The target, a bacterial small heat shock protein, has the sequence: MEEMPMNYIKISLDDEITETAREFEKTIDDMFHMINSGYSVSQRTWRPQMDIYESPDRLIIFAEMAGVKREHIHLEISSRTVKVYGRRTTGAGIGNARYHLAEIPFGYFERSLVLPAPIDTDSAEAVYADGLLEIRMTKLPLSKVHKIMFQHR

The starting design, a minibinder of 71 residues, has the sequence: NDVDEQFEQQKILISLLRSEAKKFANAEAFIKILKKLEEGADNRDLKKIEKYLKKLKKLYRKAMKERKAAQ

The predicted pose of the binder on its target:
Amino acid sequence: MEEMPMNYIKISLDDEITETAREFEKTIDDMFHMINSGYSVSQRTWRPQMDIYESPDRLIIFAEMAGVKREHIHLEISSRTVKVYGRRTTGAGIGNARYHLAEIPFGYFERSLVLPAPIDTDSAEAVYADGLLEIRMTKLPLSKVHKIMFQHR
Amino acid sequence: NDVDEQFEQQKILISLLRSEAKKFANAEAFIKILKKLEEGADNRDLKKIEKYLKKLKKLYRKAMKERKAAQ
Repeated sequence: MEEMPMNYIKISLDDEITETAREFEKTIDDMFHMINSGYSVSQRTWRPQMDIYESPDRLIIFAEMAGVKREHIHLEISSRTVKVYGRRTTGAGIGNARYHLAEIPFGYFERSLVLPAPIDTDSAEAVYADGLLEIRMTKLPLSKVHKIMFQHR
Repeated sequence: NDVDEQFEQQKILISLLRSEAKKFANAEAFIKILKKLEEGADNRDLKKIEKYLKKLKKLYRKAMKERKAAQ
């Protein structure tokens, strides 16, 4: 078996307690900023750009997420839907700086997609490399869907 | 619209907080406050959200002090 890519992402249900504590306070502070700053485009949940590719037996999703840390990506997958969410943090962290141009969306992101065909959820695999998330899924057999169309007299 | 998206984002963040709160020793206290936050977000009540965020942050800081003292 070949070695796994360093950026391999598994679907996870639980977080580690130490990381949870840091994320907890950050999330609280972000909610305060949302309330105190009022509405603005830079504070909205941004939506990653995505492609859905379909072959005879697979669905493949690509999501562009440059700068997102692997541990900040969350996936929820059902037979008919994929939800990707998390946060993109800036690397700057500079207190005495100002923007002259600020078009890159940062902060929380979320995107939910309805799949064009049902998939086997146990087949879902995700790889994250070079800022690109790839989700691979095997479709359920199409033959069972086609049987419904006929036998009318 | 933009206002609806802001409250939807707050609901996402509350969901993250609820998932993380289960891991604290006093999780029930956190969850009680988080229910009030959810009510605030559902009703688009910014004052209620701010009030219970302050309470949540105080509870978090108390929990972290108690954890360090137990070391």

The site combines a helical stretch of the target, which presents the hydrophobic residues F24, I28, M31, F32, M34 and I35, with a loop carrying R44 and T45 and strands carrying Y85, Y108 and E110. Binder helix 1 touches all three elements, while helix 3 lies along the helical stretch. Both chains have an F24, and every mutation is in the binder. The structures and binding outcomes are all computed predictions, with no measurements behind them. Each mutant is built from and compared with the template, the best design so far, and its mutations are carried forward only if predicted binding improves.

In the L17E/A21F mutant, the predicted interaction with the target is weakened. L17, on helix 1, rests against target F24, T27 and I28, while A21 only grazes target F24. The mutant cannot be placed reliably on the target. Burying a carboxylate among nonpolar groups is a plausible cost, although crowding by the new ring could also contribute.

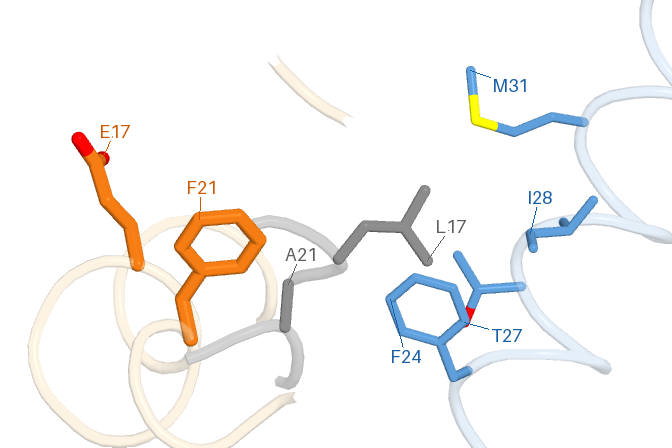
L17E and A21F are overlaid on the template pose, with old side chains in gray, new ones in orange and target F24, T27, I28 and M31 in blue. The close-ups each come from a single predicted structure, whose polar contacts are dashed; some don't hold up in repeat predictions, and the text doesn't count them.

If L17D and K54T are introduced, binding is expected to be impaired. Aspartate puts a charge in the same hydrophobic position, and threonine shortens a helix 3 side chain that lies against target F32. No dependable complex emerges. Both acidic replacements suggest that position 17 prefers a nonpolar residue, though neither is tested alone.

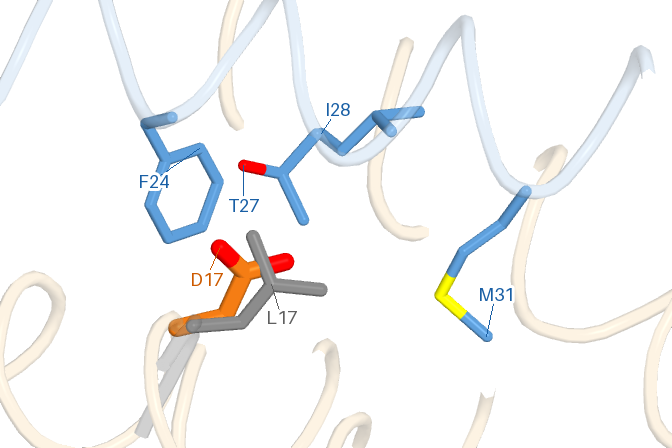
L17D is overlaid on the template pose beside target F24, T27, I28 and M31.

The calculation for L13K/E20K/L53N/L56Q gives weaker binding. On helix 1, L13 contacts target T27, M31 and Y108, and E20 contacts target T20, E23 and F24. On helix 3, L53 and L56 together cover target F24, I28, M31 and F32. The new contacts are uncertain, but exchanging three leucines for polar residues probably removes much of the binder's hydrophobic face.

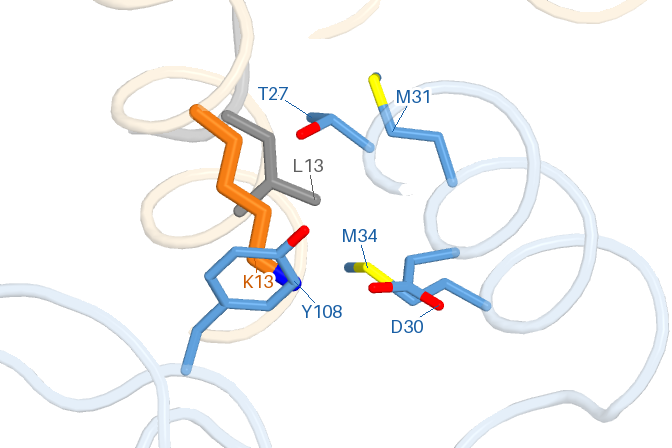
L13K is shown in the template pose with target T27, D30, M31, M34 and Y108.

In the E20N/K23L/F24Y/L53M mutant, the modelled interaction is weakened. In the template, binder E20, K23 and the loop residue F24 gather around target T20 and F24, while L53 meets target M31 and F32. The mutant's binding geometry is unresolved, so the contacts do not reveal which change is costly.

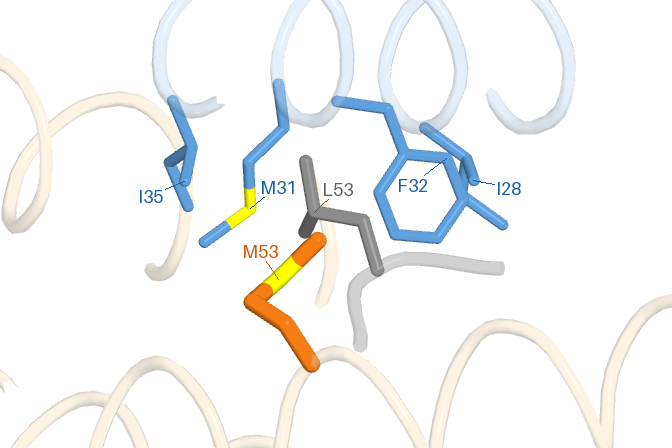
L53M is shown with target I28, M31, F32 and I35.

If Q10F and L16R are introduced, the prediction is essentially no change. On helix 1, F10 keeps the glutamine's contacts with target M31 and M34 and adds I35. R16 gives up the leucine's packing against target Y85 and Y108 and merely brushes T27. The binder shifts, separating its I12 from target E110 and its L13 from target Y108. A gain at one position may offset a loss at the other, and neither mutation is kept.

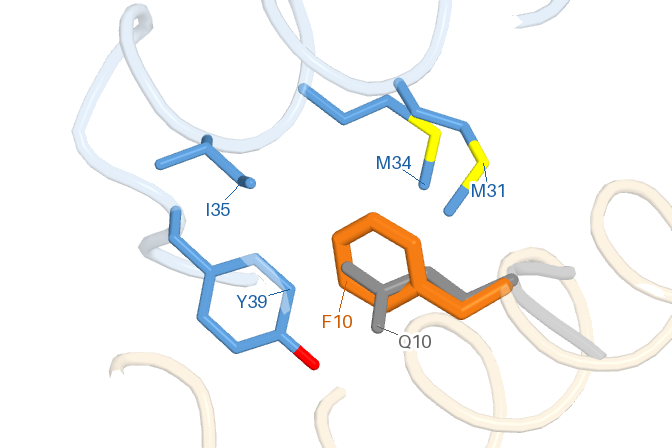
Q10F is shown near target M31, M34, I35 and Y39, with the old binder overlaid on the new pose.

Tighter binding is computed for I12L/E20L. L12, on helix 1, touches target R44 where isoleucine touched E110. L20 loses the glutamate's hydrogen bond to the backbone of target F24, but stays against T20, E23 and F24 and also reaches H74 and Y85. Leucine may help by bridging the target's helix and strands while removing a negative charge beside target E23, although its effect is not isolated. This mutant becomes the template.

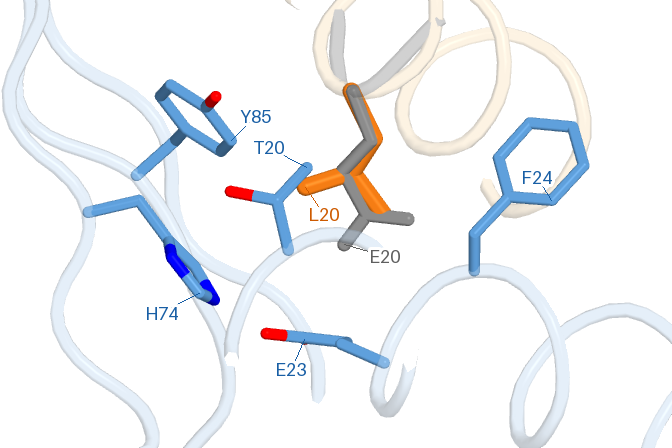
E20L is shown with target T20, E23, F24, H74 and Y85, with the old binder overlaid on the new pose.

In the Q10F/S15R mutant, the predicted interaction is greatly strengthened. F10 again spans target M31, M34 and I35. Further along helix 1, S15 scarcely reaches target E110, whereas R15 lies against target K83 and Y85 and forms a salt bridge with E76, despite the like charge of K83. Binder E5 and Q9 also gain polar contacts with the target loop. Wider hydrophobic coverage and the new ion pair may both contribute, and both mutations enter the template.

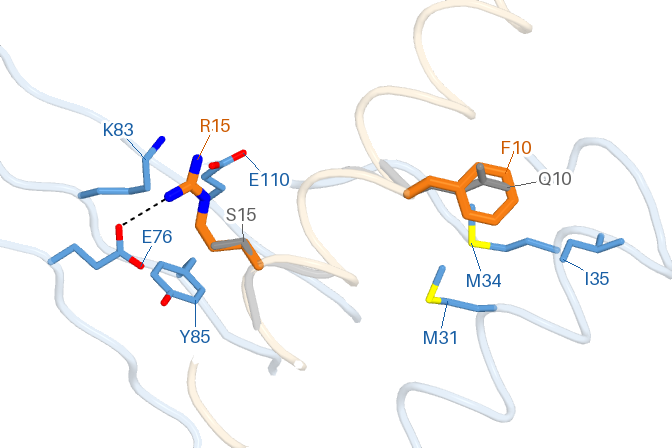
Q10F and S15R are shown in the new pose with target M31, M34, I35, E76, K83 and Y85.

If L17W and L20N are introduced, binding is expected to be severely impaired. Both template leucines press against target F24, with L17 also meeting target T27 and L20 reaching target H74. The mutant has no trustworthy placement. Tryptophan may be too bulky for this space, and asparagine too short and polar to bridge it.

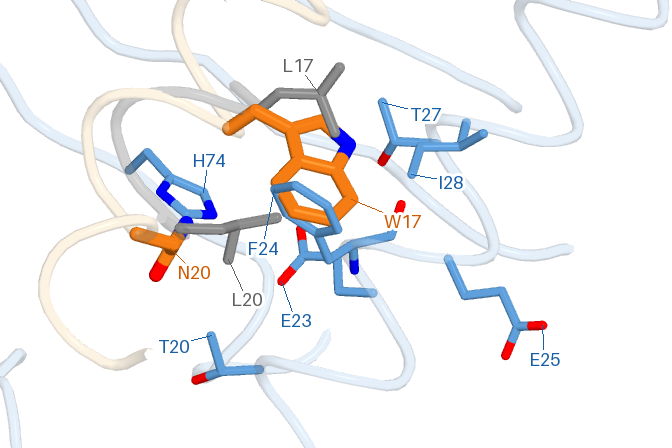
L17W and L20N are overlaid on the template pose near target T20, F24, T27, I28 and H74.

The calculation for R15V/L20V gives much weaker binding, without a well-defined complex. Valine cannot reproduce the salt bridge from R15 to target E76, and it has less reach than L20 toward target H74. Its β-branched side chain is also less favorable in a helix, so the pair could destabilize helix 1.

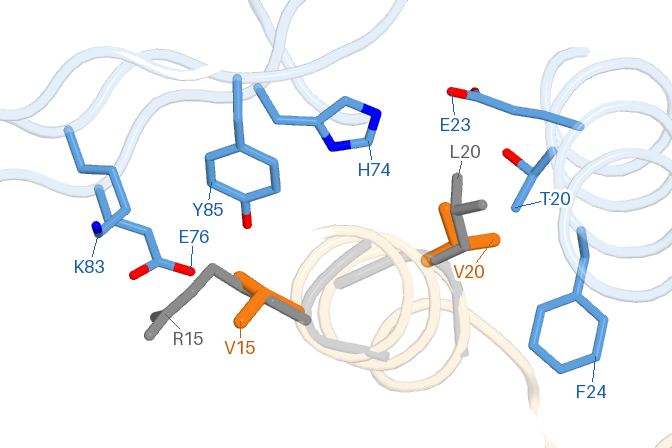
R15V and L20V are overlaid on the template pose near target T20, F24, H74, E76 and Y85.

In the L20K/Y60K mutant, the modelled interaction is greatly weakened. K20 stays against target T20, E23 and F24 but loses H74. On helix 3, K60 trades the tyrosine's hydrogen bonds to target E25 and the A21 backbone for a salt bridge with E25, and binder K57 leaves target F32. The added ion pair apparently cannot repay the lost packing and hydrogen bonds.

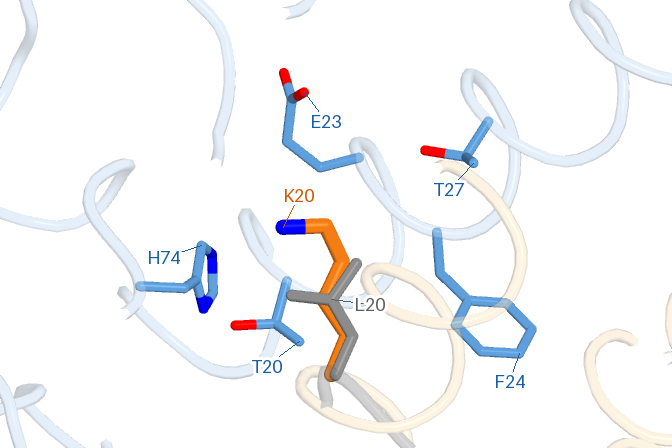
L20K is shown with target T20, E23, F24, T27 and H74.

If Q9Y, R15E, F24Y and K54W are introduced, the prediction is a large impairment. Q9, on helix 1, hydrogen bonds to target T45 and the Q43 backbone, an arrangement tyrosine is unlikely to match. R15E reverses the charge facing target E76. The other mutations enlarge side chains that touch target F24 and F32, respectively. Any of these could matter, since the mutant's contacts cannot be assigned.

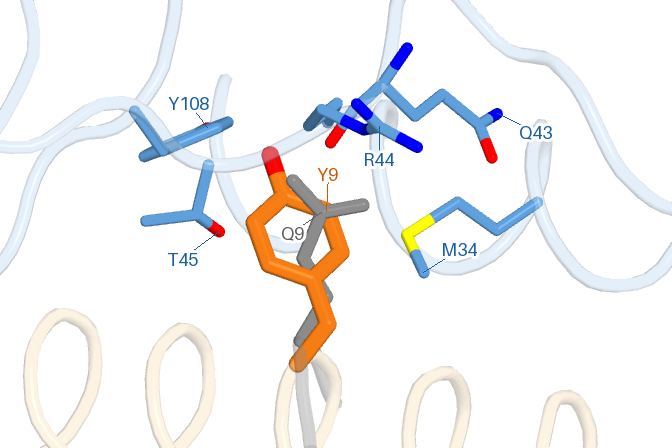
Q9Y is overlaid on the template pose beside target M34, Q43, R44, T45 and Y108.

Much weaker binding is computed for F10A/L53F. Alanine abandons target M31 and I35 and hardly reaches M34. F53 keeps the leucine's contacts with target I28, M31 and F32 and adds I35, but binder K54 and K57 leave target F32, and the K57 salt bridge to target D29 breaks. A gap at position 10 and crowding along helix 3 are both plausible causes.

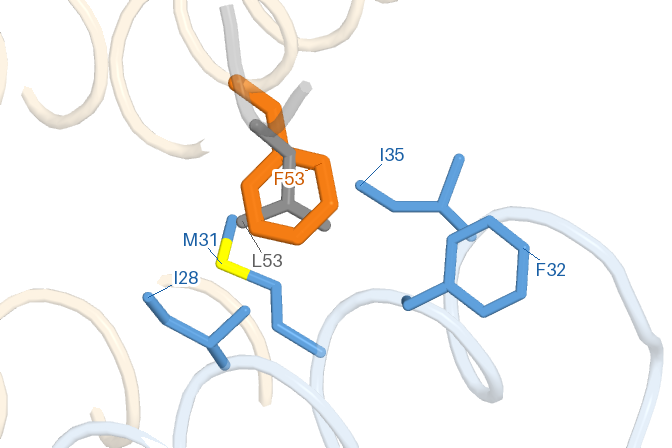
L53F is shown with target I28, M31, F32 and I35.

In the L12K/K23L/L53I/Y60R mutant, the predicted interaction is sharply weakened. In the template, L12 now contacts target T45, Y85 and E110, while K23, L53 and Y60 line the target's helical stretch. Charges replacing the leucine at 12 and the ring at 60 may disturb packing, as may altered branching at 53, but the modelled complex is too uncertain to tell.

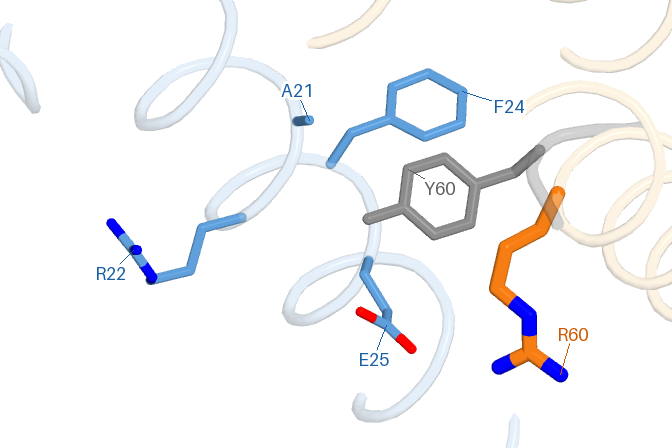
Y60R is overlaid on the template pose beside target A21, R22, F24 and E25.

If L13Q, L16I, L37M and Y60H are introduced, binding is expected to improve. Q13 preserves the leucine's contacts with target T27, M31 and Y108. I16 retains target H74, Y85 and Y108 and adds G86. M37 reaches from helix 2 to target M31, where leucine made no lasting contact. H60 keeps the tyrosine's packing and its hydrogen bond to the target A21 backbone, though not the one to E25. A closer fit at 16 and longer reach at 37 may explain the gain, and all four mutations join the template.

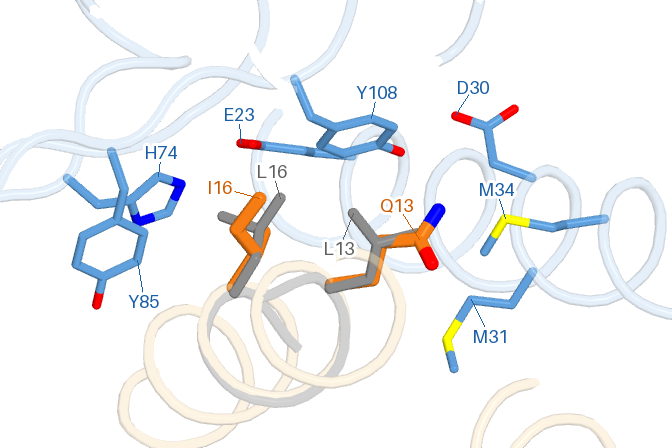
L16I and L13Q are shown with target M31, M34, H74, Y85 and Y108.

The calculation for F10L/H60D gives essentially unaltered binding. L10 holds target M31 and M34 but not I35. D60 touches target F24, loses the bond to A21 and sits near the like-charged E25. Binder M64 and R67 also disengage, while L17 gains target I28. The contacts do not readily explain this tolerance, and the template stays as it is.

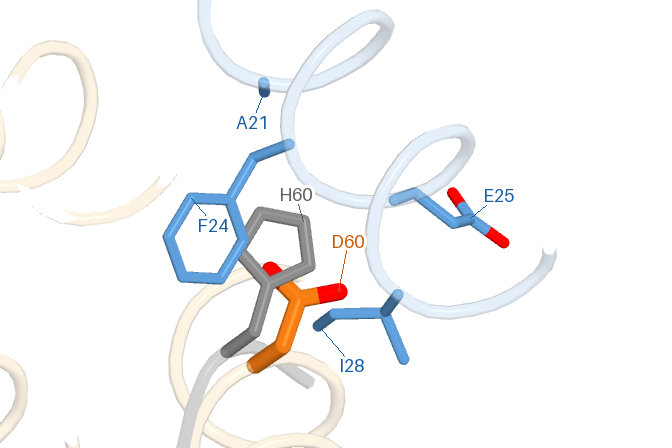
H60D is shown with target A21, F24, E25 and I28.

In the I16N/K54Y mutant, the modelled interaction is greatly weakened. Y54 still lies on target F32, but N16 loses the isoleucine's hold on target H74, Y85, G86 and Y108. The binder moves, and its E5 no longer pairs with target R44. This points to position 16 as the likelier cause, with a small amide poorly suited to the aromatic surface.

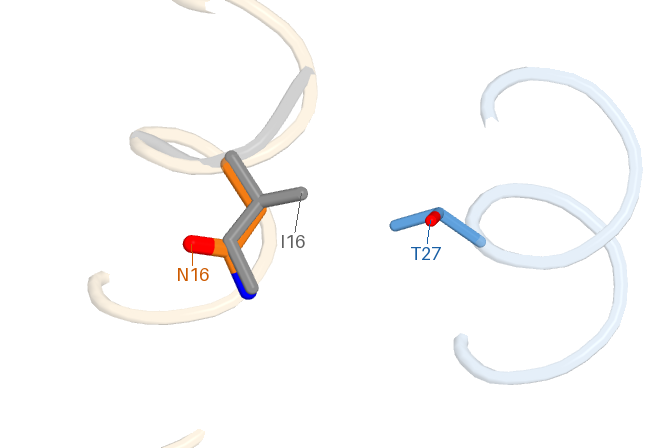
I16N is shown near target T27, with the old binder overlaid on the new pose.

If I14W and F24T are introduced, the prediction is impaired binding. Despite its size, W14 on helix 1 makes only glancing contact with target M31, against which isoleucine fits. Threonine in the binder loop loses the phenylalanine's contacts with target T20, A21 and F24. Binder R15 switches from target E76 to E110, and binder R18 takes over E76, but these salt bridges apparently do not compensate for the lost packing.

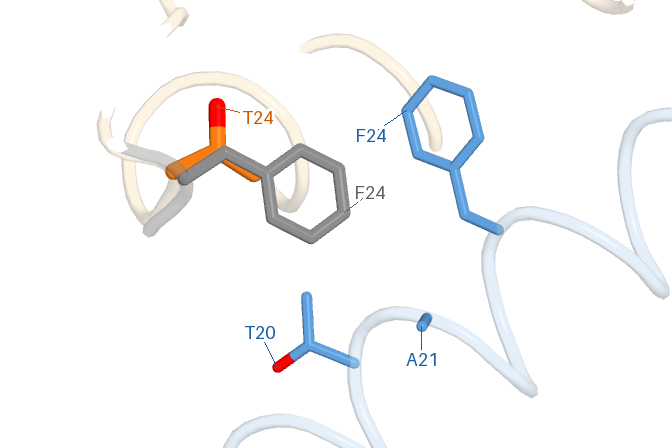
F24T is shown with target T20, A21 and F24.

Much weaker binding is computed for L12F/I16L. F12 has the same partners as L12, target Y85, Y108 and E110, whereas L16 keeps target Y85 but loses H74, G86 and Y108. Binder E5 and Q9 also part from target Y39. Because leucine at 16 reaches target H74 and Y108 in an earlier template, the loss may reflect its new neighbors, including the larger F12, as well as its own shape.

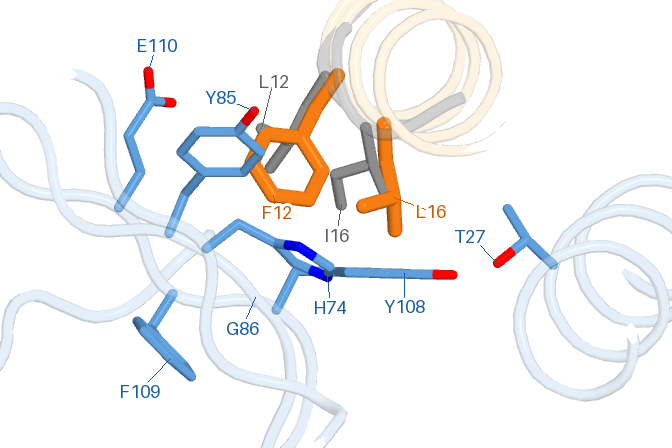
I16L and L12F are shown with target H74, Y85, G86, Y108 and E110.

In the Q9M/Q13H/F30H/R67Y mutant, the predicted interaction is greatly weakened, and no reliable arrangement is found. Methionine lacks the amide through which Q9 bonds to target Q43 and T45. Histidines replace the flexible Q13 beside target M31 and the nonpolar F30, on helix 2, beside target F24. R67Y alters a helix 3 contact with target I17. Lost hydrogen bonds and poorer packing are reasonable but inseparable explanations.

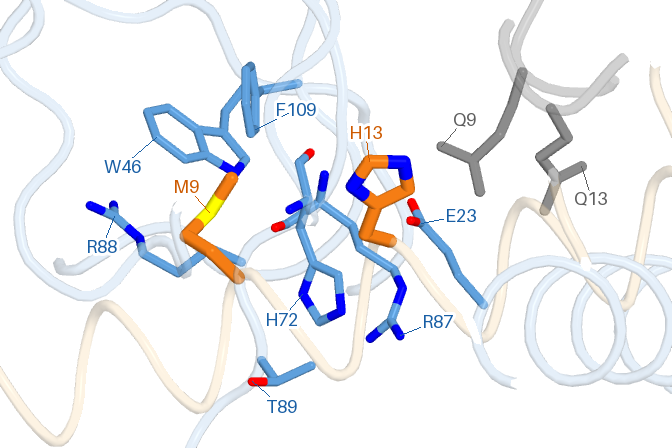
Q13H and Q9M are overlaid on the template pose, with target E23, W46, H72, R87 and F109 drawn.

The best design overall carries Q10F, I12L, L13Q, S15R, L16I, E20L, L37M and Y60H. It has a confidently modelled interface and is predicted to bind far better than the starting design.

Its sequence is: NDVDEQFEQFKLQIRILRSLAKKFANAEAFIKILKKMEEGADNRDLKKIEKYLKKLKKLHRKAMKERKAAQ

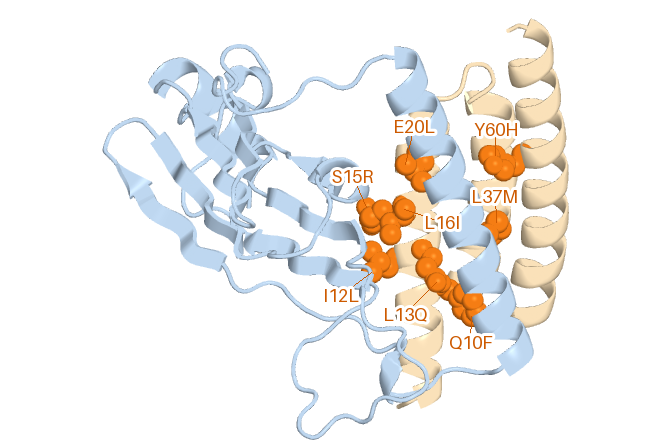
The final complex is shown with the target in pale blue, the binder in pale orange and the side chains that differ from the start as orange spheres.

For this target, the predictions favor a binder whose helix 1 engages the helical stretch and the strands together, although mutations made in groups leave each positional preference an inference. They favor a large nonpolar residue at 10 against target M31 and M34, leucine at 12 and isoleucine at 16 against target Y85 and Y108, and leucines at 17 and 20 around target F24. Binder I14, F24, F30, M37, L53 and L56 complete the hydrophobic face. Polar residues are favored where they have partners: E5 with target R44, Q9 with target Q43 and T45, R15 with target E76, and K57 with target D29. Position 13 accepts leucine or glutamine, and position 60 accepts tyrosine, histidine or, in one mutant, aspartate.

The changes to avoid are those that accompany weaker predicted binding: acidic or very bulky residues at 17, lysine or shorter side chains at 20, asparagine at 16, alanine at 10, lysine or arginine at 60, and replacement of Q9 or R15. Extra bulk at 12, 14 or 53 also appears only in poorer mutants, suggesting that the fit of a hydrophobic side chain matters more here than its size.